# Shaping an antibody Fv against an Amphi-Trp domain

The starting design is an antibody Fv that sits across a short target loop, the strands flanking it and a neighboring helix. Its target is an Amphi-Trp domain-containing protein from Nibricoccus aquaticus. Every structure and binding outcome here is a computer prediction, and none is a laboratory measurement.

Target: MASNRTLLAALSEQLEPKGTFVLGGESIILLGQKKLKVGERYPITFEGAVYELEITAIETTRFSVRYKNEEITRPIVITKSGK

Starting design: VH: QVQLVQSGAEVKKPGSSVKVSCKASGGSIRNLAISWVRQAPGQGLEWMGWIKPKYGVTNYAQKFQGRVIITADESSNTAYMELNSLKSEDTAVYYCAKLMKERVGSSKYNVRLIIDIWGQGTMVTVSS VL: DIVLTQTPLSLPVSLGDQASISCRSSQSLVLSDGNSWLHWYLQKPGQSPKLLIYKASNRASGVPDRFSGSGSGTDFTLKISRVEAEDLGVYFCSQSYQLPTQTFGAGTKLELK

Here is the predicted structure of the unmutated complex.
């Protein structure tokens, strides 16, 4: 596994998707307290540095993020306990 | 338990490059974060950069950006610091050091790095 | 960028004295956990630096209890209750508040009168 992909996997584990919606024809994802659309960046502090992930796709049940030349798709799972 | 042993002293001419090695024992370098710090004779400590070998990520001090290359080789359990375009002002002892990870509060993700274990140092002399 | 200013630059002492070394940061080093991310190192003559105190007041493993750190925010003090010969050398403060950099104060040389 490439080093960038190993980092991206670790960074993406911190993401907490809360849901998605459509506003003005654009898909929006809720990550923690932030609303993000495709092309926007999400900063993550990890082990003494800050990295930025770019949102590359937002779908009803999954979303995709990129770091440098690596991309990963994560499920959007909403727990019953209101998270 | 981690120990860091550095390569021997070097004498270099201006305009050349130096590559200092830092061999880890007592743990895999893959799981460490390694910082490089130098000290000119009679002077203080100057941070150069660090590497996290597991992720292949580096961060350099702005002063050294473009002149320093920090790498690691997991198979030899060794980190390296290469400084290019040497000047007499680069005459210093060069240290590698292990960074310990310290959580900010209870968060497992919000972590800062603190230098805790130092190598013995490598004297690099740059003179014509 | 964060600047750490140490005073004094040289501190002459007699063995058995109490010594006090100051480090002042150009900005607060307090993170969301309420801790100040300021650290102290001792470099004995001819040796590599060694971690003494981390996060303002926590002694590193093996550090004698005659060393204590105090302060918060921007003003920090390292105290040695009774100086021993092995305590002589240069003391550096350092911060890990600012990502990703690590910076040091200029050092305070503890030396015999």
């Amino acid at each position: 596994m490439a080093s960038n992909r190993t980092l991206l996997a670790a960074l993406s584990e911190q993401l907490e998707p809360k849901g998605t919606f459509v506003l003005g024809g654009e898909s929006i994802i809720l990550l923690g307290q932030k609303k993000l659309k495709v092309g926007e960046r999400y900063p993550i502090t990890f082990e003494g540095a800050v990295y930025e992930l770019e949102i590359t796709a937002i779908e009803t049940t999954r979303f995709s993020v990129r770091y440098k030349n690596e991309e990963i798709t994560r499920p959007i799972v909403i727990t019953k306990s209101g998270k | 338990q981690v120990q860091l042993v550095q390569s021997g002293a070097e004498v270099k001419k201006p305009g050349s490059s130096v590559k200092v090695s830092c061999k880890a024992s007592g743990g895999s370098i893959r799981n460490l974060a390694i910082s490089w710090v130098r000290q000119a004779p009679g002077q203080g400590l100057e941070w150069m950069g660090w590497i996290k070998p597991k992720y292949g990520v580096t961060n350099y001090a702005q002063k050294f950006q473009g002149r320093v290359i920090i790498t690691a080789d997991e198979s030899s359990n060794t980190a390296y610091m290469e400084l290019n375009s040497l000047k007499s002002e680069d005459t210093a002892v060069y240290y590698c050091a292990k960074l310990m990870k310290e959580r900010v509060g209870s968060s497992k993700y919000n972590v800062r790095l603190i230098i805790d274990i130092w190598g013995q140092g490598t004297m690099v002399t740059v003179s014509s | 960028d964060i600047v750490l200013t140490q005073t004094p630059l040289s501190l002459p002492v007699s063995l058995g004295d109490q010594a006090s070394i100051s480090c002042r940061s150009s900005q607060s080093l307090v993170l969301s956990d309420g801790n100040s991310w300021l650290h102290w190192y001792l470099q004995k003559p001819g040796q590599s630096p060694k971690l003494l105190i981390y996060k303002a007041s926590n002694r590193a493993s093996g550090v004698p209890d005659r060393f204590s750190g105090s302060g918060s925010g921007t003003d920090f003090t390292l105290k040695i209750s009774r100086v021993e010969a092995e305590d002589l050398g240069v003391y550096f403060c350092s911060q890990s508040y600012q990502l990703p950099t690590q910076t040091f104060g200029a050092g305070t040389k503890l030396e015999l009168k």

Numbering runs sequentially along each chain. Antibody residues are marked heavy or light, and all others belong to the target.

Heavy Lys52 and Lys101 form salt bridges with Glu47 in the target's loop. Heavy Val111, heavy Leu113, heavy Trp50 and light Leu99 cover the stretch from Glu47 to Ala49, while heavy Tyr55 and heavy Tyr109 reach the helix. Each variant is built from, and compared with, the best design so far, called the reference.

## The helix face and the loop beside it

Problem: Heavy G56F replaces a glycine grazing Ser3, and heavy L113T a leucine resting on Glu47 and Gly48. Is this variant predicted to bind more strongly or more weakly than the reference?

Solution: Far more weakly, and it cannot be placed reliably on the target. Phenylalanine may crowd a spot that suits glycine, or threonine may cover the loop too thinly.

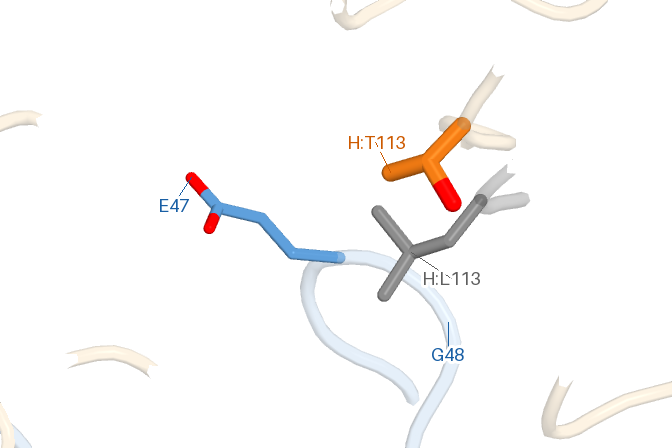
Heavy L113T beside target Glu47 and Gly48, with the old side chain gray, the new one orange and target residues blue. Here and below, any dashes link polar atoms that lie close in one sampled model; some don't hold up in repeat predictions, and the text doesn't count them.

Problem: Heavy Tyr55 lies against Thr6, Leu7, Ala10 and Phe46, and light Leu99 against Gly48 and Ala49. What is the call on heavy Y55S with light L99T: keep, cut or indifferent?

Solution: Cut; predicted binding worsens sharply, and no dependable pose emerges. Both edits put smaller, polar side chains on largely nonpolar surfaces, so either could be responsible.

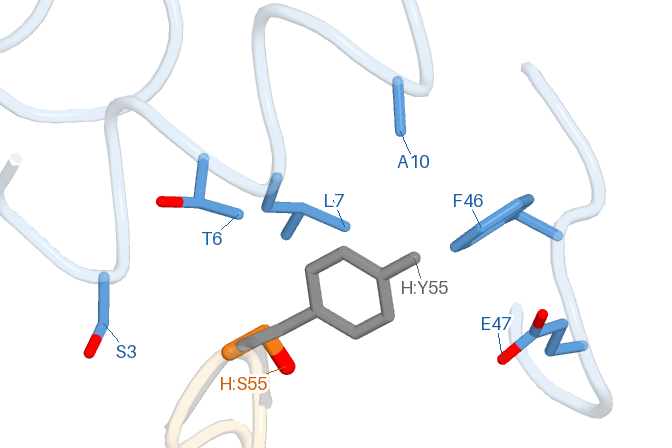
Heavy Y55S, laid onto the reference pose, near target Thr6, Leu7, Ala10 and Phe46.

Problem: Heavy Y55S and light L99E alter those same contacts, while heavy Y109K replaces a ring touching Gln14. Is it true that predicted binding would be unaffected?

Solution: No, it would drop steeply, with the binding position left uncertain. Two rings disappear, and a glutamate arrives near an already acidic loop, all plausible costs.

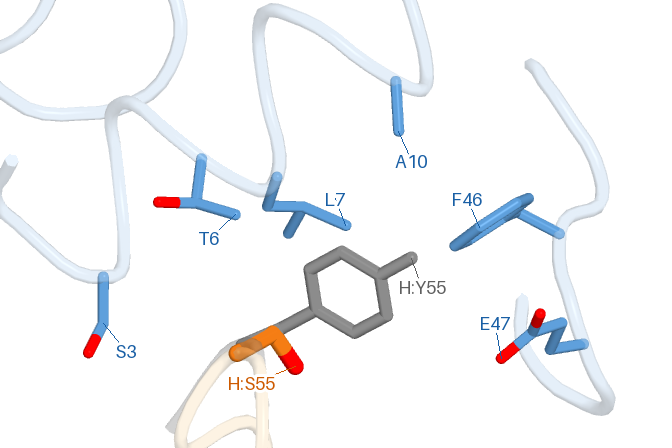
Heavy Y55S, overlaid on the reference pose, with target Ser3, Thr6, Leu7, Ala10, Phe46 and Glu47.

## Around Gly48 and Ala49

Problem: Heavy A33I enlarges a residue with no steady target contact, and light L99I reshapes the one on Gly48 and Ala49. Would you expect these edits to help the Fv engage?

Solution: Yes, they are predicted to help, and this variant becomes the reference. Heavy Ile33 just reaches Glu47, and light Ile99 keeps leucine's contacts. A snugger nonpolar fit around the loop is plausible, though neither edit can take the credit alone.

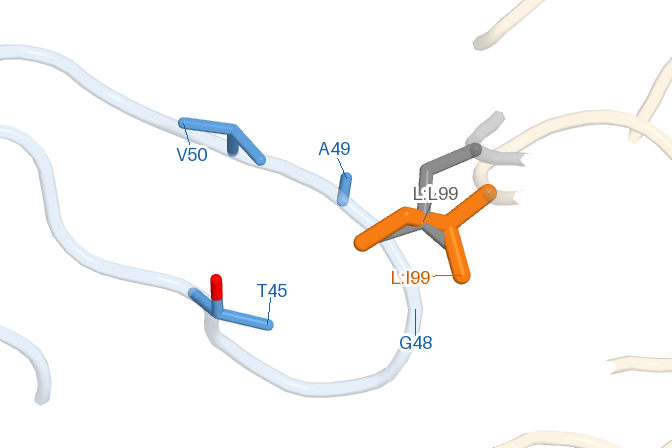
Light L99I beside target Thr45, Gly48, Ala49 and Val50.

Problem: Heavy Val57 brushes Leu7 and Tyr51, light Ile99 covers Gly48 and Ala49, and light Pro100 skims Gly48. Do heavy V57M, light I99L and light P100H together tend to improve or spoil predicted binding?

Solution: They tend to spoil it. Yet heavy Met57 settles on Leu7, light Leu99 extends to Thr45 and Val50, and light His100 meets Ala49 and hydrogen-bonds to the backbone of Gly48 and Val50. These richer contacts do not explain the decline; losing proline's rigidity is one possibility.

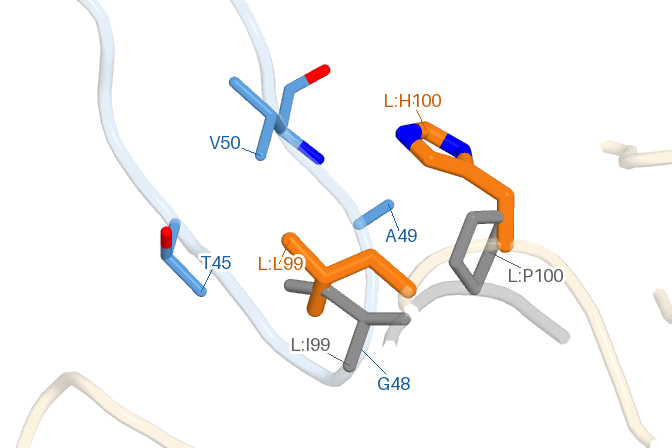
Light I99L and P100H with target Thr45, Gly48, Ala49 and Val50.

## CDR-H3 and its neighbors

Problem: Heavy Y55H changes the ring spanning Thr6, Leu7, Ala10 and Phe46, and heavy V111H the valine against Glu47. Is this variant modelled as better, worse or the same as the reference?

Solution: Much worse. Heavy His55 retains Thr6, Leu7 and a backbone hydrogen bond to Ser3 but loses Ala10 and Phe46. Heavy His111 only grazes Glu47 and Gly48. Looser packing at either site probably matters.

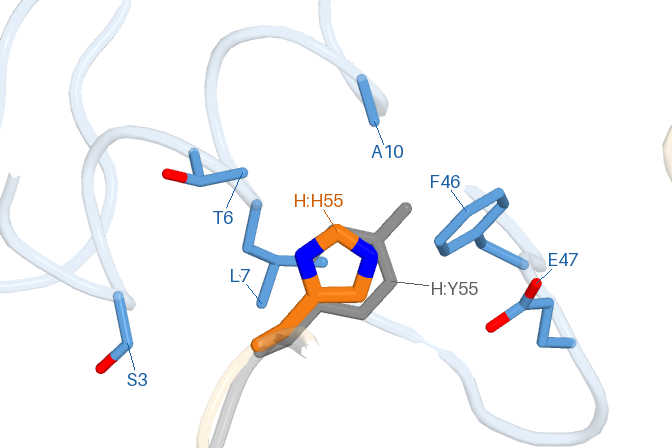
Heavy Y55H with target Thr6, Leu7, Ala10 and Phe46.

Problem: Heavy K101P replaces a lysine paired with Glu47, and heavy R112Y an arginine lightly touching Thr45. Is the predicted binder stronger or weaker than the reference?

Solution: Much weaker, with no trustworthy placement. Two positive charges vanish near an acidic residue, and proline may also distort CDR-H3.

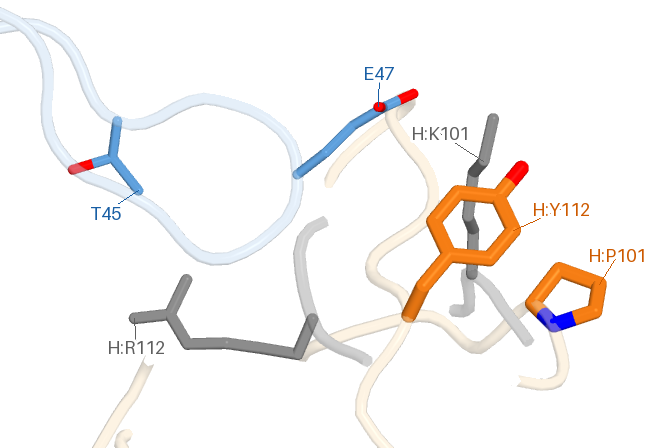
Heavy K101P and R112Y near target Thr45 and Glu47.

Problem: Heavy Tyr109 meets Gln14, heavy Leu113 covers Glu47 and Gly48, and light Ile99 covers Gly48 and Ala49. Keep, cut or indifferent on heavy Y109F, heavy L113N and light I99D?

Solution: Cut; computed binding falls a long way, and the pose is unresolved. Polar groups replacing the loop's nonpolar cover seem a likely cause, although the lost tyrosine hydroxyl could contribute.

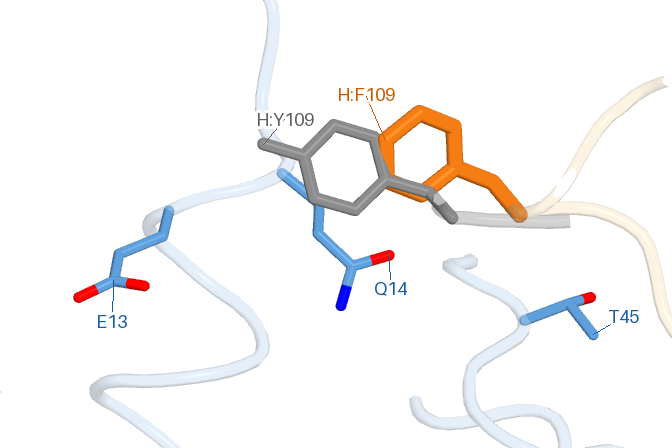
Heavy Y109F near target Glu13, Gln14 and Thr45.

Problem: Heavy K101R changes a salt-bridge partner of Glu47, while heavy M100L and N110Q change residues without steady target contacts. Would predicted binding be unaffected?

Solution: No, it would rise, making this the new reference. Heavy Arg101 keeps the salt bridge, heavy Lys52 loses its own, and heavy Leu100 and Gln110 still make no steady contact. Arginine's broad charged group may suit the carboxylate better, but the other edits could help indirectly by shaping CDR-H3.

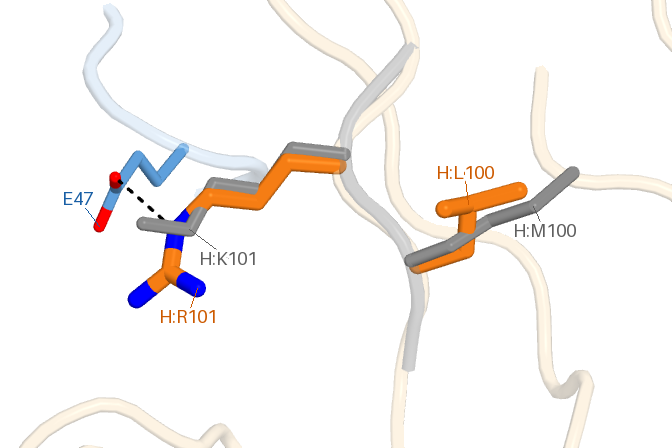
Heavy K101R and M100L with target Glu47.

Problem: Heavy R101T, on its own, replaces the arginine that lies against Glu47 and pairs with its charge. Would you expect it to help engagement?

Solution: No, it is predicted to hinder engagement severely. Heavy Thr101 has no lasting hold on the target, and heavy Lys52 regains its salt bridge without making up the loss. A long, positive side chain seems to matter at this particular position.

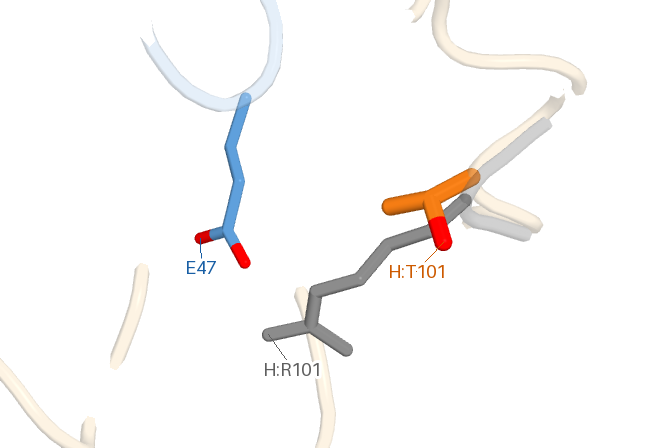
Heavy R101T beside target Glu47.

## Along CDR-H2

Problem: Heavy Y55W enlarges the ring on Thr6, Leu7, Ala10 and Phe46. Does it tend to improve or spoil modelled binding?

Solution: It tends to spoil it. Tryptophan touches the same residues and heavy Lys52 recovers its salt bridge, but heavy Tyr109 loses a hydrogen bond to the Glu13 backbone. The larger ring may shift how the Fv sits on the helix.

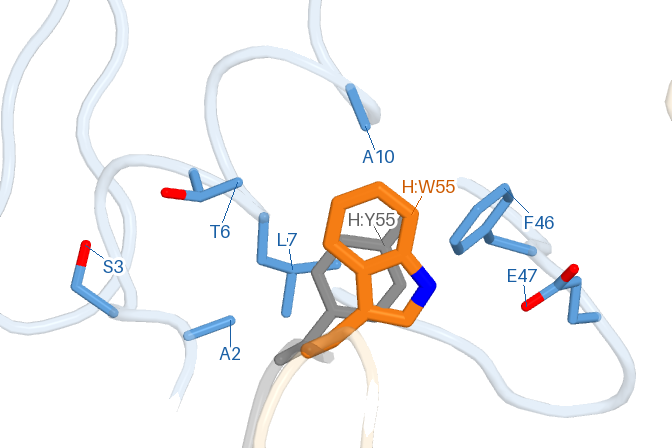
Heavy Y55W against target Thr6, Leu7, Ala10 and Phe46.

Problem: Heavy Y55I replaces that same tyrosine, heavy G56N the glycine near Ser3, and light I99Q the isoleucine on Gly48 and Ala49. Is predicted binding better, worse or the same?

Solution: Far worse, and no convincing complex forms. Isoleucine may be a poor substitute for a flat ring, but the lost glycine and the polar glutamine are suspects too.

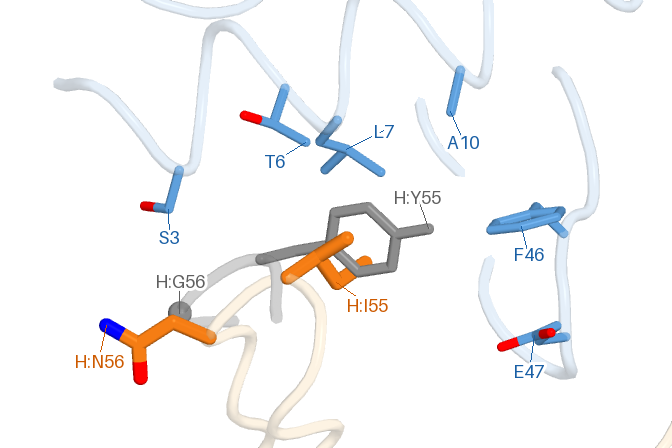
Heavy Y55I and G56N near target Ser3, Thr6, Leu7, Ala10 and Phe46.

Problem: Heavy Lys52 lies along Glu47 and hydrogen-bonds to Tyr51 and the backbone of Phe46 and Glu47. Is the heavy K52N variant a stronger or weaker predicted binder than the reference?

Solution: Stronger, and it becomes the reference. Heavy Asn52 makes just a hydrogen bond to Glu47, but new packing appears between heavy Trp50 and Gly48, heavy Val57 and Tyr51, and light Ile99 and Val50. With heavy Arg101 already pairing the charge, a shorter side chain probably lets the surfaces close together.

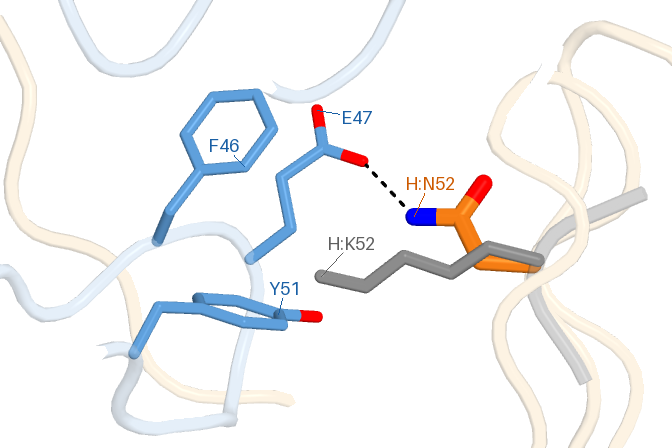
Heavy K52N with target Phe46, Glu47 and Tyr51.

Problem: Heavy Y55D replaces the ring on Thr6, Leu7, Ala10 and Phe46, and heavy Y109K the ring on Gln14. Keep, cut or indifferent?

Solution: Cut; expected binding worsens greatly, leaving no credible pose. Both aromatic contacts with the helix give way to charges, and aspartate would be costly to bury against leucine and phenylalanine.

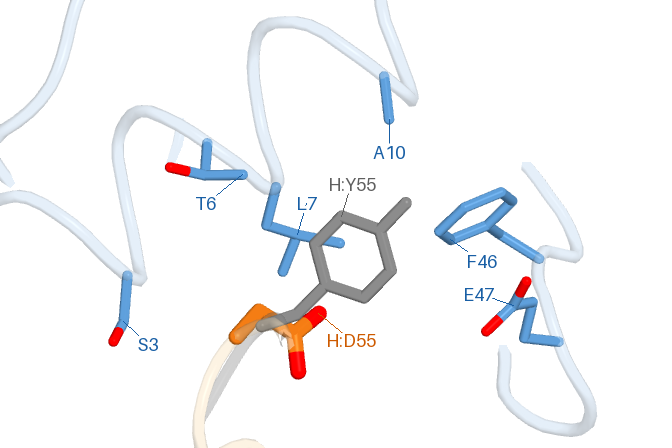
Heavy Y55D, laid onto the reference pose, near target Thr6, Leu7, Ala10 and Phe46.

Problem: Heavy N59M replaces an asparagine that brushes Ala49. Is it true that predicted binding would be unaffected?

Solution: Yes, essentially unaffected, so the reference stays. Methionine only skims Ala49 and Tyr51, perhaps burying too little surface to matter.

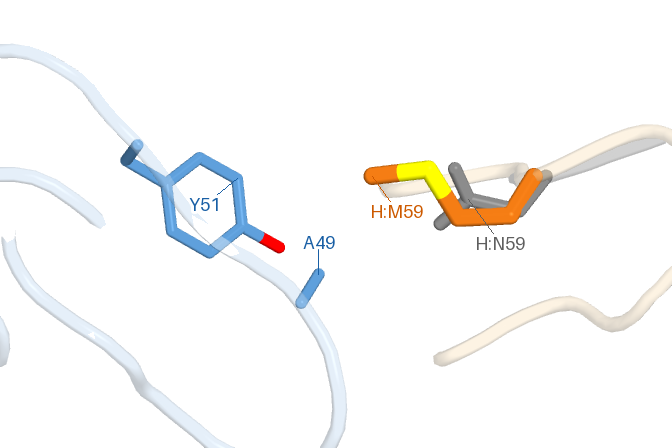
Heavy N59M near target Ala49 and Tyr51.

## The whole interface

The best design carries heavy A33I, K52N, M100L, K101R and N110Q, plus light L99I. It is predicted to bind far better than the start, with moderate confidence in the modelled interface, where heavy Gln110 now rests against Thr45.

Final design: VH: QVQLVQSGAEVKKPGSSVKVSCKASGGSIRNLIISWVRQAPGQGLEWMGWINPKYGVTNYAQKFQGRVIITADESSNTAYMELNSLKSEDTAVYYCAKLLRERVGSSKYQVRLIIDIWGQGTMVTVSS VL: DIVLTQTPLSLPVSLGDQASISCRSSQSLVLSDGNSWLHWYLQKPGQSPKLLIYKASNRASGVPDRFSGSGSGTDFTLKISRVEAEDLGVYFCSQSYQIPTQTFGAGTKLELK

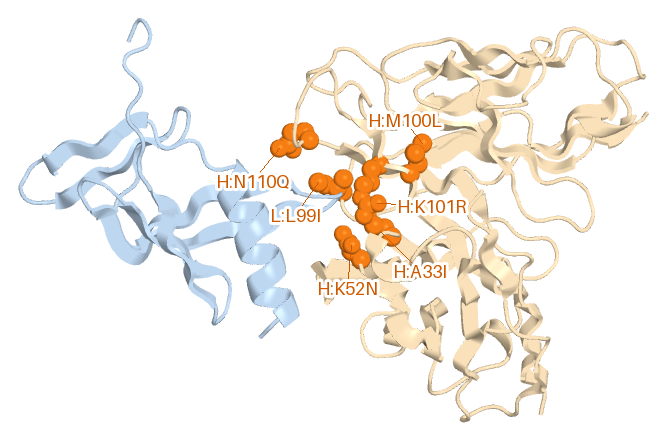
The final complex, with the target pale blue, the binder pale orange and side chains that differ from the start as orange spheres.

The predictions favor a binder that meets Glu47 with a long positive side chain at heavy 101 and a short hydrogen-bonding one at heavy 52. On the patch formed by Thr6, Leu7, Ala10 and Phe46, they favor tyrosine at heavy 55, where even tryptophan falls short.

They also appear to favor nonpolar cover from Glu47 to Tyr51, supplied by heavy Trp50, Val57, Val111 and Leu113 and light Ile99, with heavy Tyr109 against Gln14. That evidence is less direct, because these positions were changed only in combination or left untouched.

The changes to avoid are removing the charge at heavy 101, replacing the tyrosine at heavy 55 and, more tentatively, putting polar or acidic groups into the loop's nonpolar cover. Extra contacts alone do not guarantee better predicted binding.